The target is a PD-(D/E)XK endonuclease-like domain-containing protein.

Target sequence: MNLDALRNRDWRKRGRVFEHRDPPLEFEELECDDSGEYRQYTIPDGSRLYSMTSMLGMTSDHTWLDEWRERLGAEAADAETSRCAERGEGVHFSCEHYLNNEPMEKVLEASGNYQWLFKQLKGVLDKRVGVVWVQEIPLYSKSMRVAGRVDLIATWLNENGEWELCVIDFKTSNHVKQKCNIQDYQAQLCGYAKCFYDMFGIKINRLVNIIATEARLEPTIIEFTTRESVPILAQRVKAFHKLLEERA

Starting nanobody sequence: EVQLVESGGGLVQPGGSLTLSCAASGFTVSDSVMAWYRQAPGKKRELVAYIGENGKTRHMDSVKGRFTISRDNAKNSVYLQMNSLRAEDTAVYYCAKFELGPRSSDPSGEYYWGQGTLVTVSS

Predicted structure:
Amino acid sequence: MNLDALRNRDWRKRGRVFEHRDPPLEFEELECDDSGEYRQYTIPDGSRLYSMTSMLGMTSDHTWLDEWRERLGAEAADAETSRCAERGEGVHFSCEHYLNNEPMEKVLEASGNYQWLFKQLKGVLDKRVGVVWVQEIPLYSKSMRVAGRVDLIATWLNENGEWELCVIDFKTSNHVKQKCNIQDYQAQLCGYAKCFYDMFGIKINRLVNIIATEARLEPTIIEFTTRESVPILAQRVKAFHKLLEERA
Amino acid sequence: EVQLVESGGGLVQPGGSLTLSCAASGFTVSDSVMAWYRQAPGKKRELVAYIGENGKTRHMDSVKGRFTISRDNAKNSVYLQMNSLRAEDTAVYYCAKFELGPRSSDPSGEYYWGQGTLVTVSS
């Protein structure tokens, strides 16, 4: 019996139905401006805030990226960057549609050539996500001066078999990631938890990256506490604010 | 032991006002998300308003501008000021503590409820 063929056919037809929080959280959409070097959002009081990923980009060392591009050559590096962006976007939309209980045909269409990476994430979503609170909503914090769009906030089944509210972010990668190598992801997750607290007054104590990797058939799940992540976020916010003062 | 005791319900005419109180014990109200829910006869229990740990409040559209949730940390109590009351506000009102943490066995979280206090809006 070809178990892989049967499993592939079954998983594409078999969708879980996700419970969503009732009543849903109310939020106001934010106008997003992608026209400049750094993404910005207009929040309800009219202020413009840089995106979370823009803050991280402004405060990051890009030496490794520059060296990688020089080694590969600009054309090959651009092609690989475009491939990774297409992969990430497709798998991301599949997760969004799936968590919204959309038909599996629509879910799978979004991933295109990367359905096998979505399969890695689907397995985790099926087992570890409880109640979906929000998907793809804008969050912001005036105190941090950042905004962004969070992938998922949902209840999450932790390693002790207990449910807790969690900020969850979907990633794809070429290689297996280690917890010590993803401090930017950690800062991003913690930043969304802080934004959520500022906007709604609700603490989130768990932060999760779910990473579909091309190097393996199984996903990588990396979890953080908000408490351990605050110093990392605070360092980046401080550096970011200093840069903003210099640009003023 | 978590305990929530509501008071202040009663009969009121349309357009009138009431203040509901919720005295909490066994925990500190400022460390939790506290909420008011209501249940009209034959209806599901529905959220009215909540107050977050940082004091941020949210009110459902059906009561926005008329009801105000608040808390008094010194008295360990939560309140619902209800103004411009309408017949459709008639319900049993419940104080709730919402908990989502490492000890929750329910994927929807755990709610701790008071006994409820009846509000009747009738001419």

Every structure here is predicted, and every verdict on binding is computed from those models rather than measured.

Problem: What do p.Glu99Asp and p.Ser104Met, both in CDR3, do to the starting nanobody?

Solution: The predicted effect is strongly positive, and this variant becomes the current lead. Met104 keeps serine's backbone hydrogen bond with target Trp163 and adds packing against Trp163 and Glu164. Nearby, binder Leu100 gains a backbone bond with target Leu165, though it leaves Thr155. Neither acid at position 99 makes a steady contact. Methionine's longer side chain may settle the loop along this target strand, but the paired substitutions share the credit.

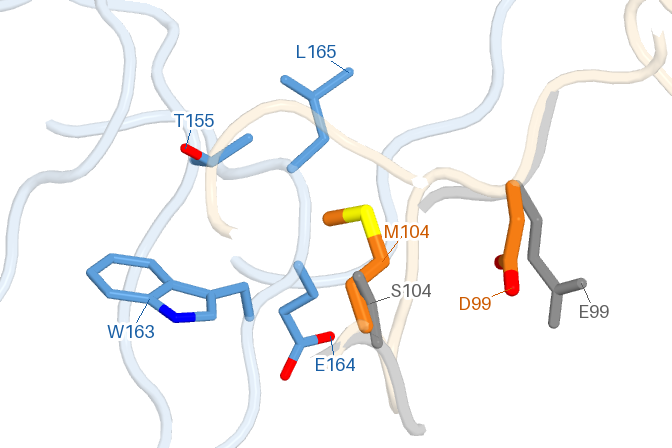
The substitutions p.Ser104Met and p.Glu99Asp with target Thr155, Trp163, Glu164 and Leu165, showing old side chains in gray, new ones in orange and target residues in blue. Each close-up shows one of several predicted models, with close polar atoms joined by dashes; the discussion ignores those that don't recur across predictions.

Problem: How does p.Asn54Asp in CDR2 fare?

Solution: Its predicted effect is strongly negative. Asn54 rests against target Tyr197, in a helix, and hydrogen-bonds to its backbone. With aspartate, the binder cannot be placed reliably. A plausible reason is that the amide donates a hydrogen bond, which a carboxylate cannot do. Asn54 stays.

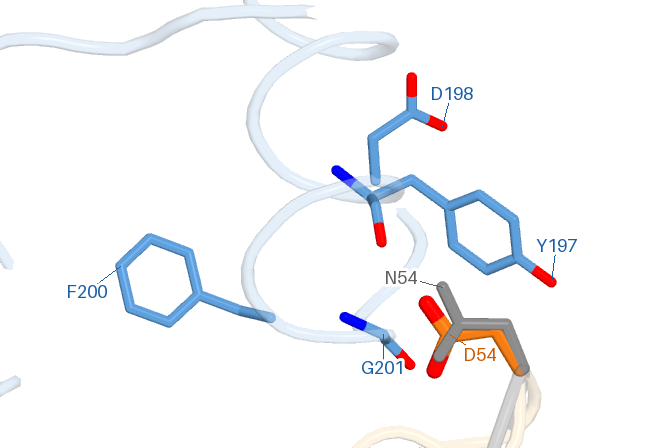
The p.Asn54Asp variant laid onto the earlier pose, with target Tyr197, Asp198, Phe200 and Gly201.

Problem: What follows when p.Gly101Ile adds a branched side chain to CDR3?

Solution: A large negative effect is predicted, so glycine stays. Gly101 only grazes target Trp163 and Glu164, yet the isoleucine variant has no dependable pose. The loop may need glycine's small size or backbone freedom.

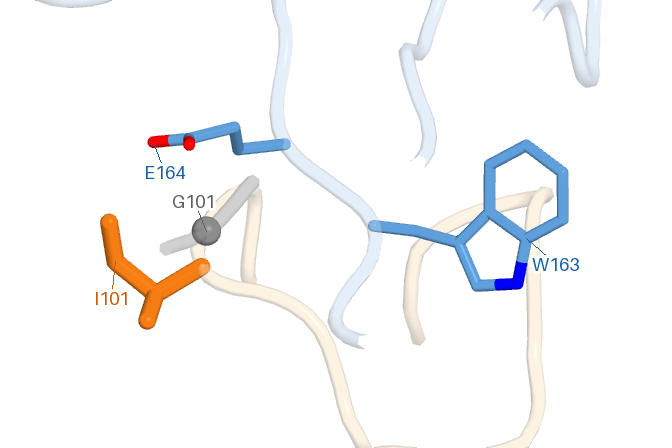
The substitution p.Gly101Ile beside target Trp163 and Glu164.

Problem: And if p.Phe98Trp enlarges an aromatic side chain in CDR3?

Solution: The predicted effect is strongly positive, and Trp98 joins the current lead. Where Phe98 only brushes target Arg21, tryptophan packs against target Trp133. Its broader ring probably covers that aromatic surface more fully.

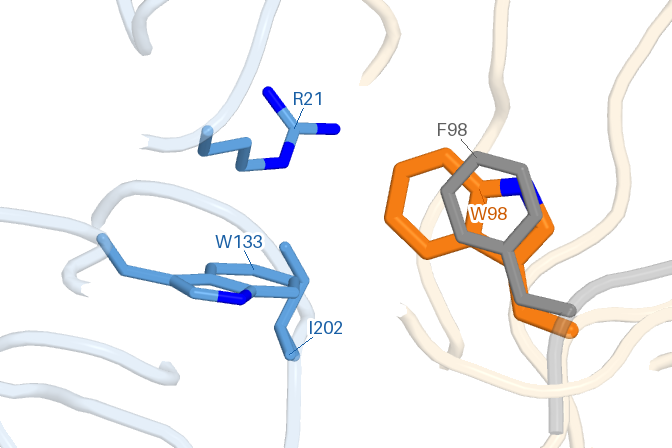
The substitution p.Phe98Trp with target Arg21, Trp133 and Ile202.

Problem: What comes of pairing p.Gly52Ala in CDR2 with p.Leu100Val in CDR3?

Solution: The pair has a strongly negative predicted effect and is set aside. Gly52 lightly touches target Phe200 and Gly201, while alanine presses on Gly201. Val100 preserves leucine's packing with target Trp133 and Leu165, and its backbone bond. Binder Glu53, however, trades its salt bridge with target Lys203 for a hydrogen bond to that residue's backbone. Either this trade or valine's shorter reach could matter.

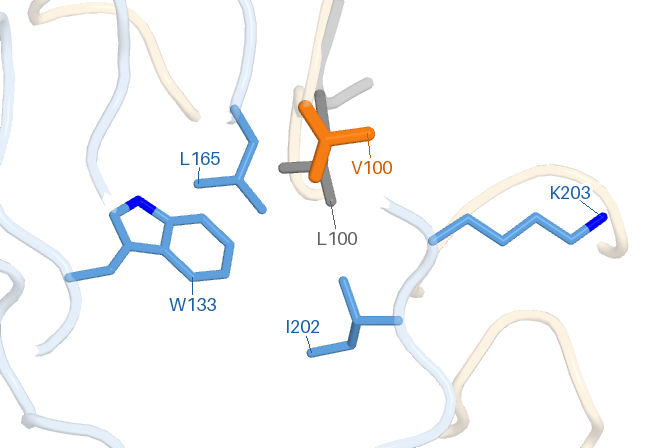
The substitution p.Leu100Val with target Trp133, Leu165, Ile202 and Lys203.

Problem: What happens with p.Gly52Met in CDR2 and p.Gly101Asp in CDR3?

Solution: The predicted effect is strongly negative, and both glycines remain. Gly52 skims target Phe200 and Gly201, and Gly101 skims Trp163 and Glu164. Replacing both leaves no trustworthy model of the complex. Crowding is plausible at either site.

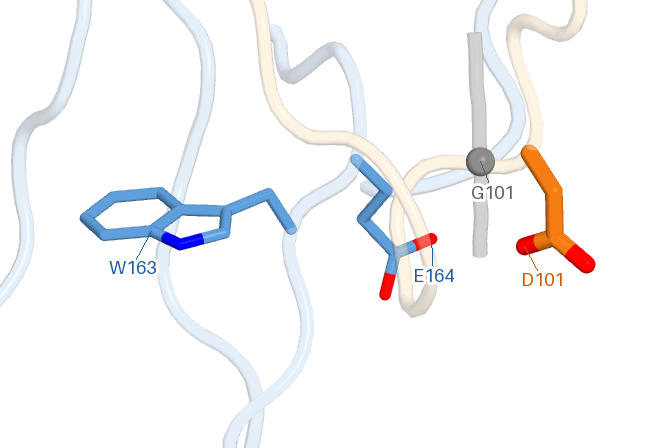
The substitution p.Gly101Asp, laid onto the earlier pose, with target Trp163 and Glu164.

Problem: How does the current lead respond to p.Lys56Arg in CDR2 and p.Pro107Tyr in CDR3?

Solution: A negative effect is predicted, so neither is kept. Arg56 exchanges lysine's contact with target Phe200 for Asp198 and Met199. Tyr107 retains proline's contacts with target Gly130, Thr155 and Trp163, adding packing on Val131 and a hydrogen bond to Glu19. Binder Arg58 loses a bond to the backbone of target Glu26. With gains as well as losses, the contacts do not clearly explain the result.

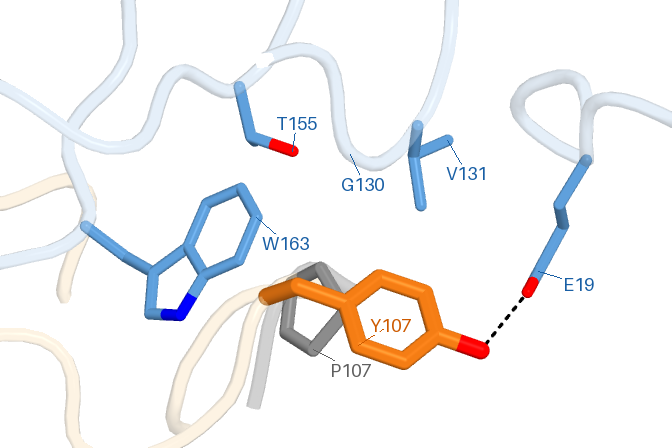
The substitution p.Pro107Tyr with target Glu19, Gly130, Val131, Thr155 and Trp163.

Problem: What about p.Pro107Asp alone?

Solution: Here the predicted effect is strongly negative. Pro107 lies against target Gly130 and Trp163, its backbone bonded to Thr155, whereas the aspartate variant finds no reliable placement. A charge probably suits this largely nonpolar patch poorly, and losing the ring may loosen CDR3. Proline stays.

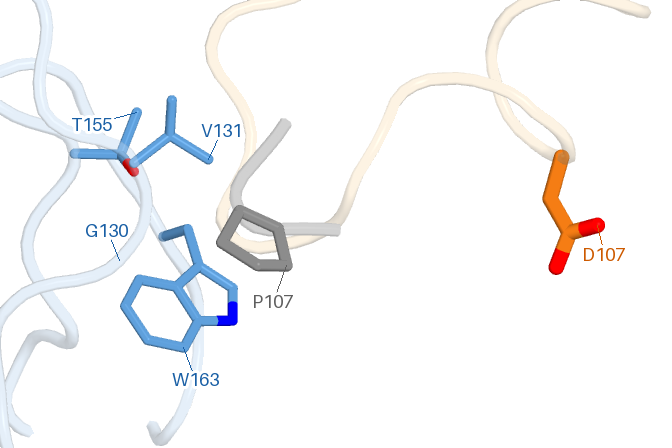
The p.Pro107Asp variant laid onto the earlier pose, with target Gly130, Val131, Thr155 and Trp163.

Problem: What if p.Pro102Gly and p.Pro107Ile replace both CDR3 prolines?

Solution: The predicted effect is large and negative, leaving the current lead unchanged. The binder shifts on the target. Gly102 bonds through its backbone to target Thr155, giving up proline's contacts with Asn158 and Glu164. Ile107 leaves the patch around target Trp163 and merely brushes Asp22. New packing appears elsewhere, but binder Lys64 loses its salt bridge with target Glu26. One or both prolines probably help shape the loop.

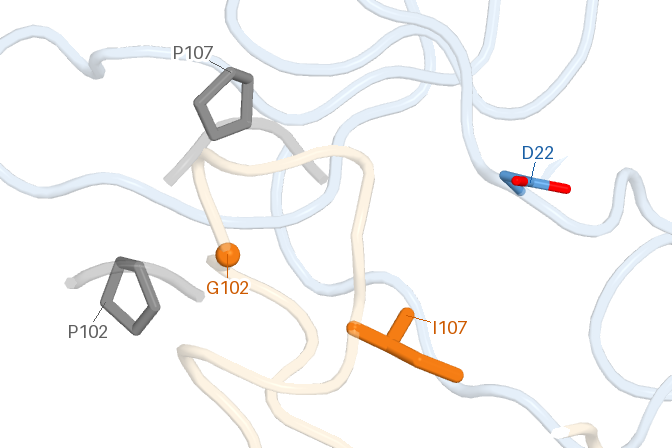
The substitutions p.Pro102Gly and p.Pro107Ile with target Asp22, the old binder laid onto the new pose.

Problem: How does a neutral, polar side chain fare in CDR3 with p.Gly101Asn?

Solution: Its predicted effect is strongly negative, and glycine is retained. Both residues make only glancing contact with target Trp163 and Glu164, but with asparagine, binder Leu100 loses its backbone bond to target Leu165. This suggests that glycine allows a conformation that lines its neighbor up with the target strand.

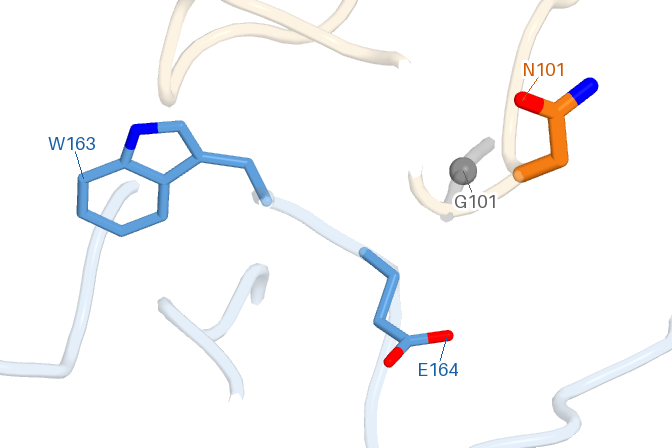
The substitution p.Gly101Asn beside target Trp163 and Glu164.

Problem: What do p.Tyr50Trp in CDR2 and p.Ser108Lys in CDR3 do together?

Solution: Their predicted effect is positive, and both enter the current lead. Trp50 extends tyrosine's packing on target Ile202 to Leu25 and Phe200, a hydrophobic patch suited to a broad ring. Ser108 scarcely reaches target Glu19 and Val131, whereas lysine lies against both and forms a salt bridge with Glu19. Binder Asn54 also gains bonds to the backbones of target Asp198 and Gly201. This trial cannot say how much each substitution contributes.

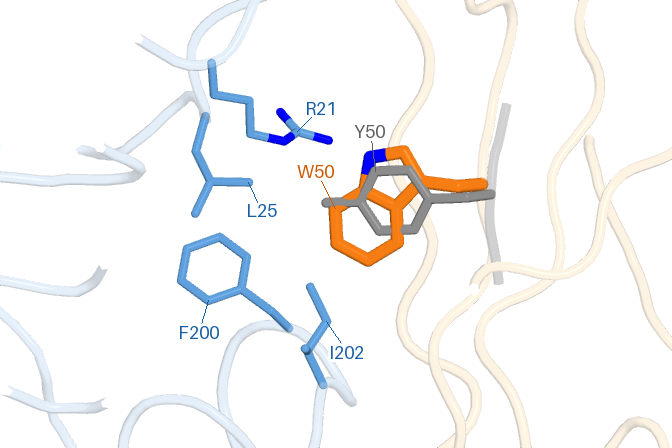
The substitution p.Tyr50Trp with target Arg21, Leu25, Phe200 and Ile202.

Problem: What results from p.Gly101His and p.Asp106Leu, both in CDR3?

Solution: A strongly negative effect is predicted, and neither carries forward. Position 106 only grazes target Trp163 before and after. His101 grazes it too, losing glycine's light touch on Glu164. Binder Leu100 loses both its backbone bond and its packing with target Leu165, and binder Lys56 leaves target Phe200. The resemblance to p.Gly101Asn points toward histidine, though Leu106 may contribute.

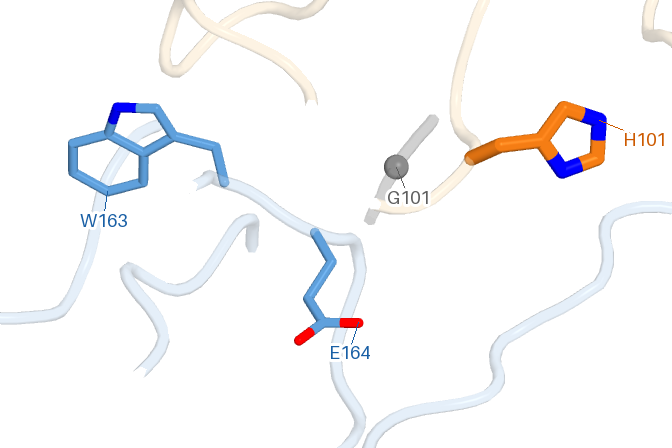
The substitution p.Gly101His beside target Trp163 and Glu164.

Problem: What does p.Asn54Pro do in CDR2?

Solution: The predicted effect is negative, so asparagine remains. Asn54 now hydrogen-bonds to the backbones of target Tyr197, Asp198 and Gly201. Proline, which has no donor, just brushes Tyr197, and binder Val33 loses contact with target Ile202. New contacts from binder Glu53 and Lys56 apparently fail to compensate.

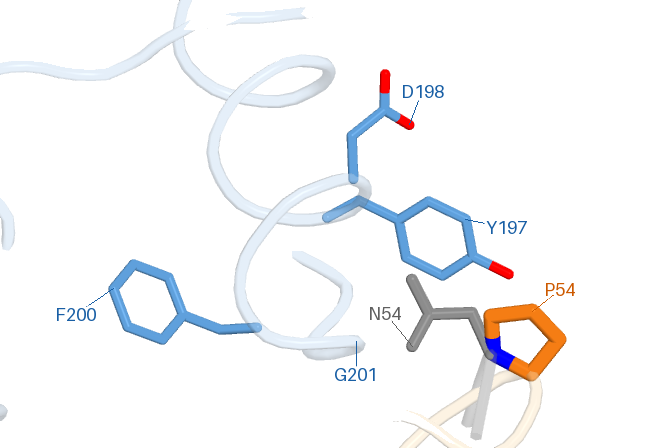
The substitution p.Asn54Pro with target Tyr197, Asp198, Phe200 and Gly201.

Problem: How do p.Arg103Asn and p.Pro107Met fare together in CDR3?

Solution: They have a negative predicted effect and are dropped. Arg103 rests on target Glu162, while asparagine finds no steady partner. Met107 preserves proline's contacts with target Gly130, Thr155 and Trp163. Elsewhere, hydrogen bonds vanish from binder Pro102 to target Asn158, and from binder Asn54 to target Asp198 and Gly201. Lost reach at 103 or lost rigidity at 107 could be responsible.

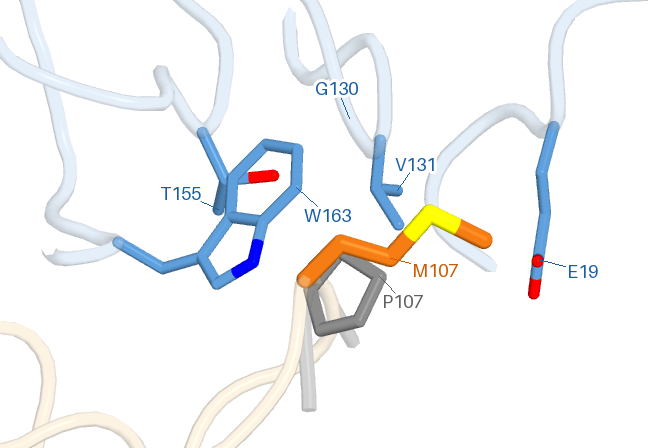
The substitution p.Pro107Met with target Glu19, Gly130, Val131, Thr155 and Trp163.

The best design overall carries p.Tyr50Trp, p.Phe98Trp, p.Glu99Asp, p.Ser104Met and p.Ser108Lys. Their predicted effect relative to the start is strongly positive, and the interface is modelled with confidence.

Final sequence: EVQLVESGGGLVQPGGSLTLSCAASGFTVSDSVMAWYRQAPGKKRELVAWIGENGKTRHMDSVKGRFTISRDNAKNSVYLQMNSLRAEDTAVYYCAKWDLGPRMSDPKGEYYWGQGTLVTVSS

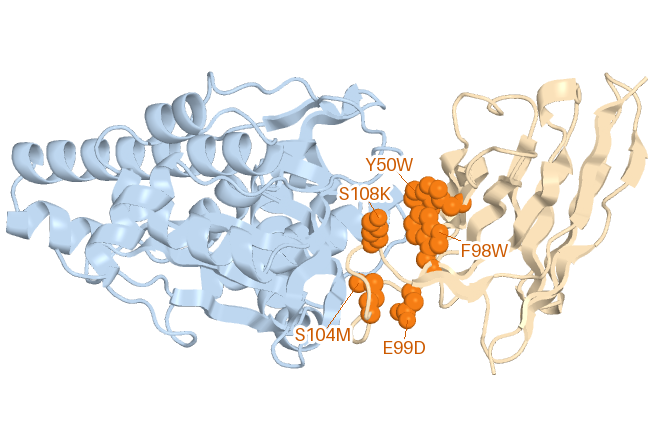
The whole final complex, with the target pale blue, the binder pale orange and side chains that differ from the start as orange spheres.

What, then, does this target want? The predictions favor broad aromatics: binder Trp50 against target Leu25, Phe200 and Ile202, and binder Trp98 against target Trp133. They favor a CDR3 whose Leu100 and Met104 combine hydrophobic packing with backbone bonds to target Leu165 and Trp163. Among polar contacts, they favor a donor at binder position 54, an acid at 53 facing target Lys203, and a base at 108 facing target Glu19. Of the retained substitutions, only p.Phe98Trp is tested alone.

The predictions also favor keeping binder Gly101 and Pro107 and, on evidence from paired substitutions only, Gly52 and Pro102. They argue against adding a side chain at 101, placing aspartate at 54 or 107, or disturbing the backbone pairing between CDR3 and the target strand.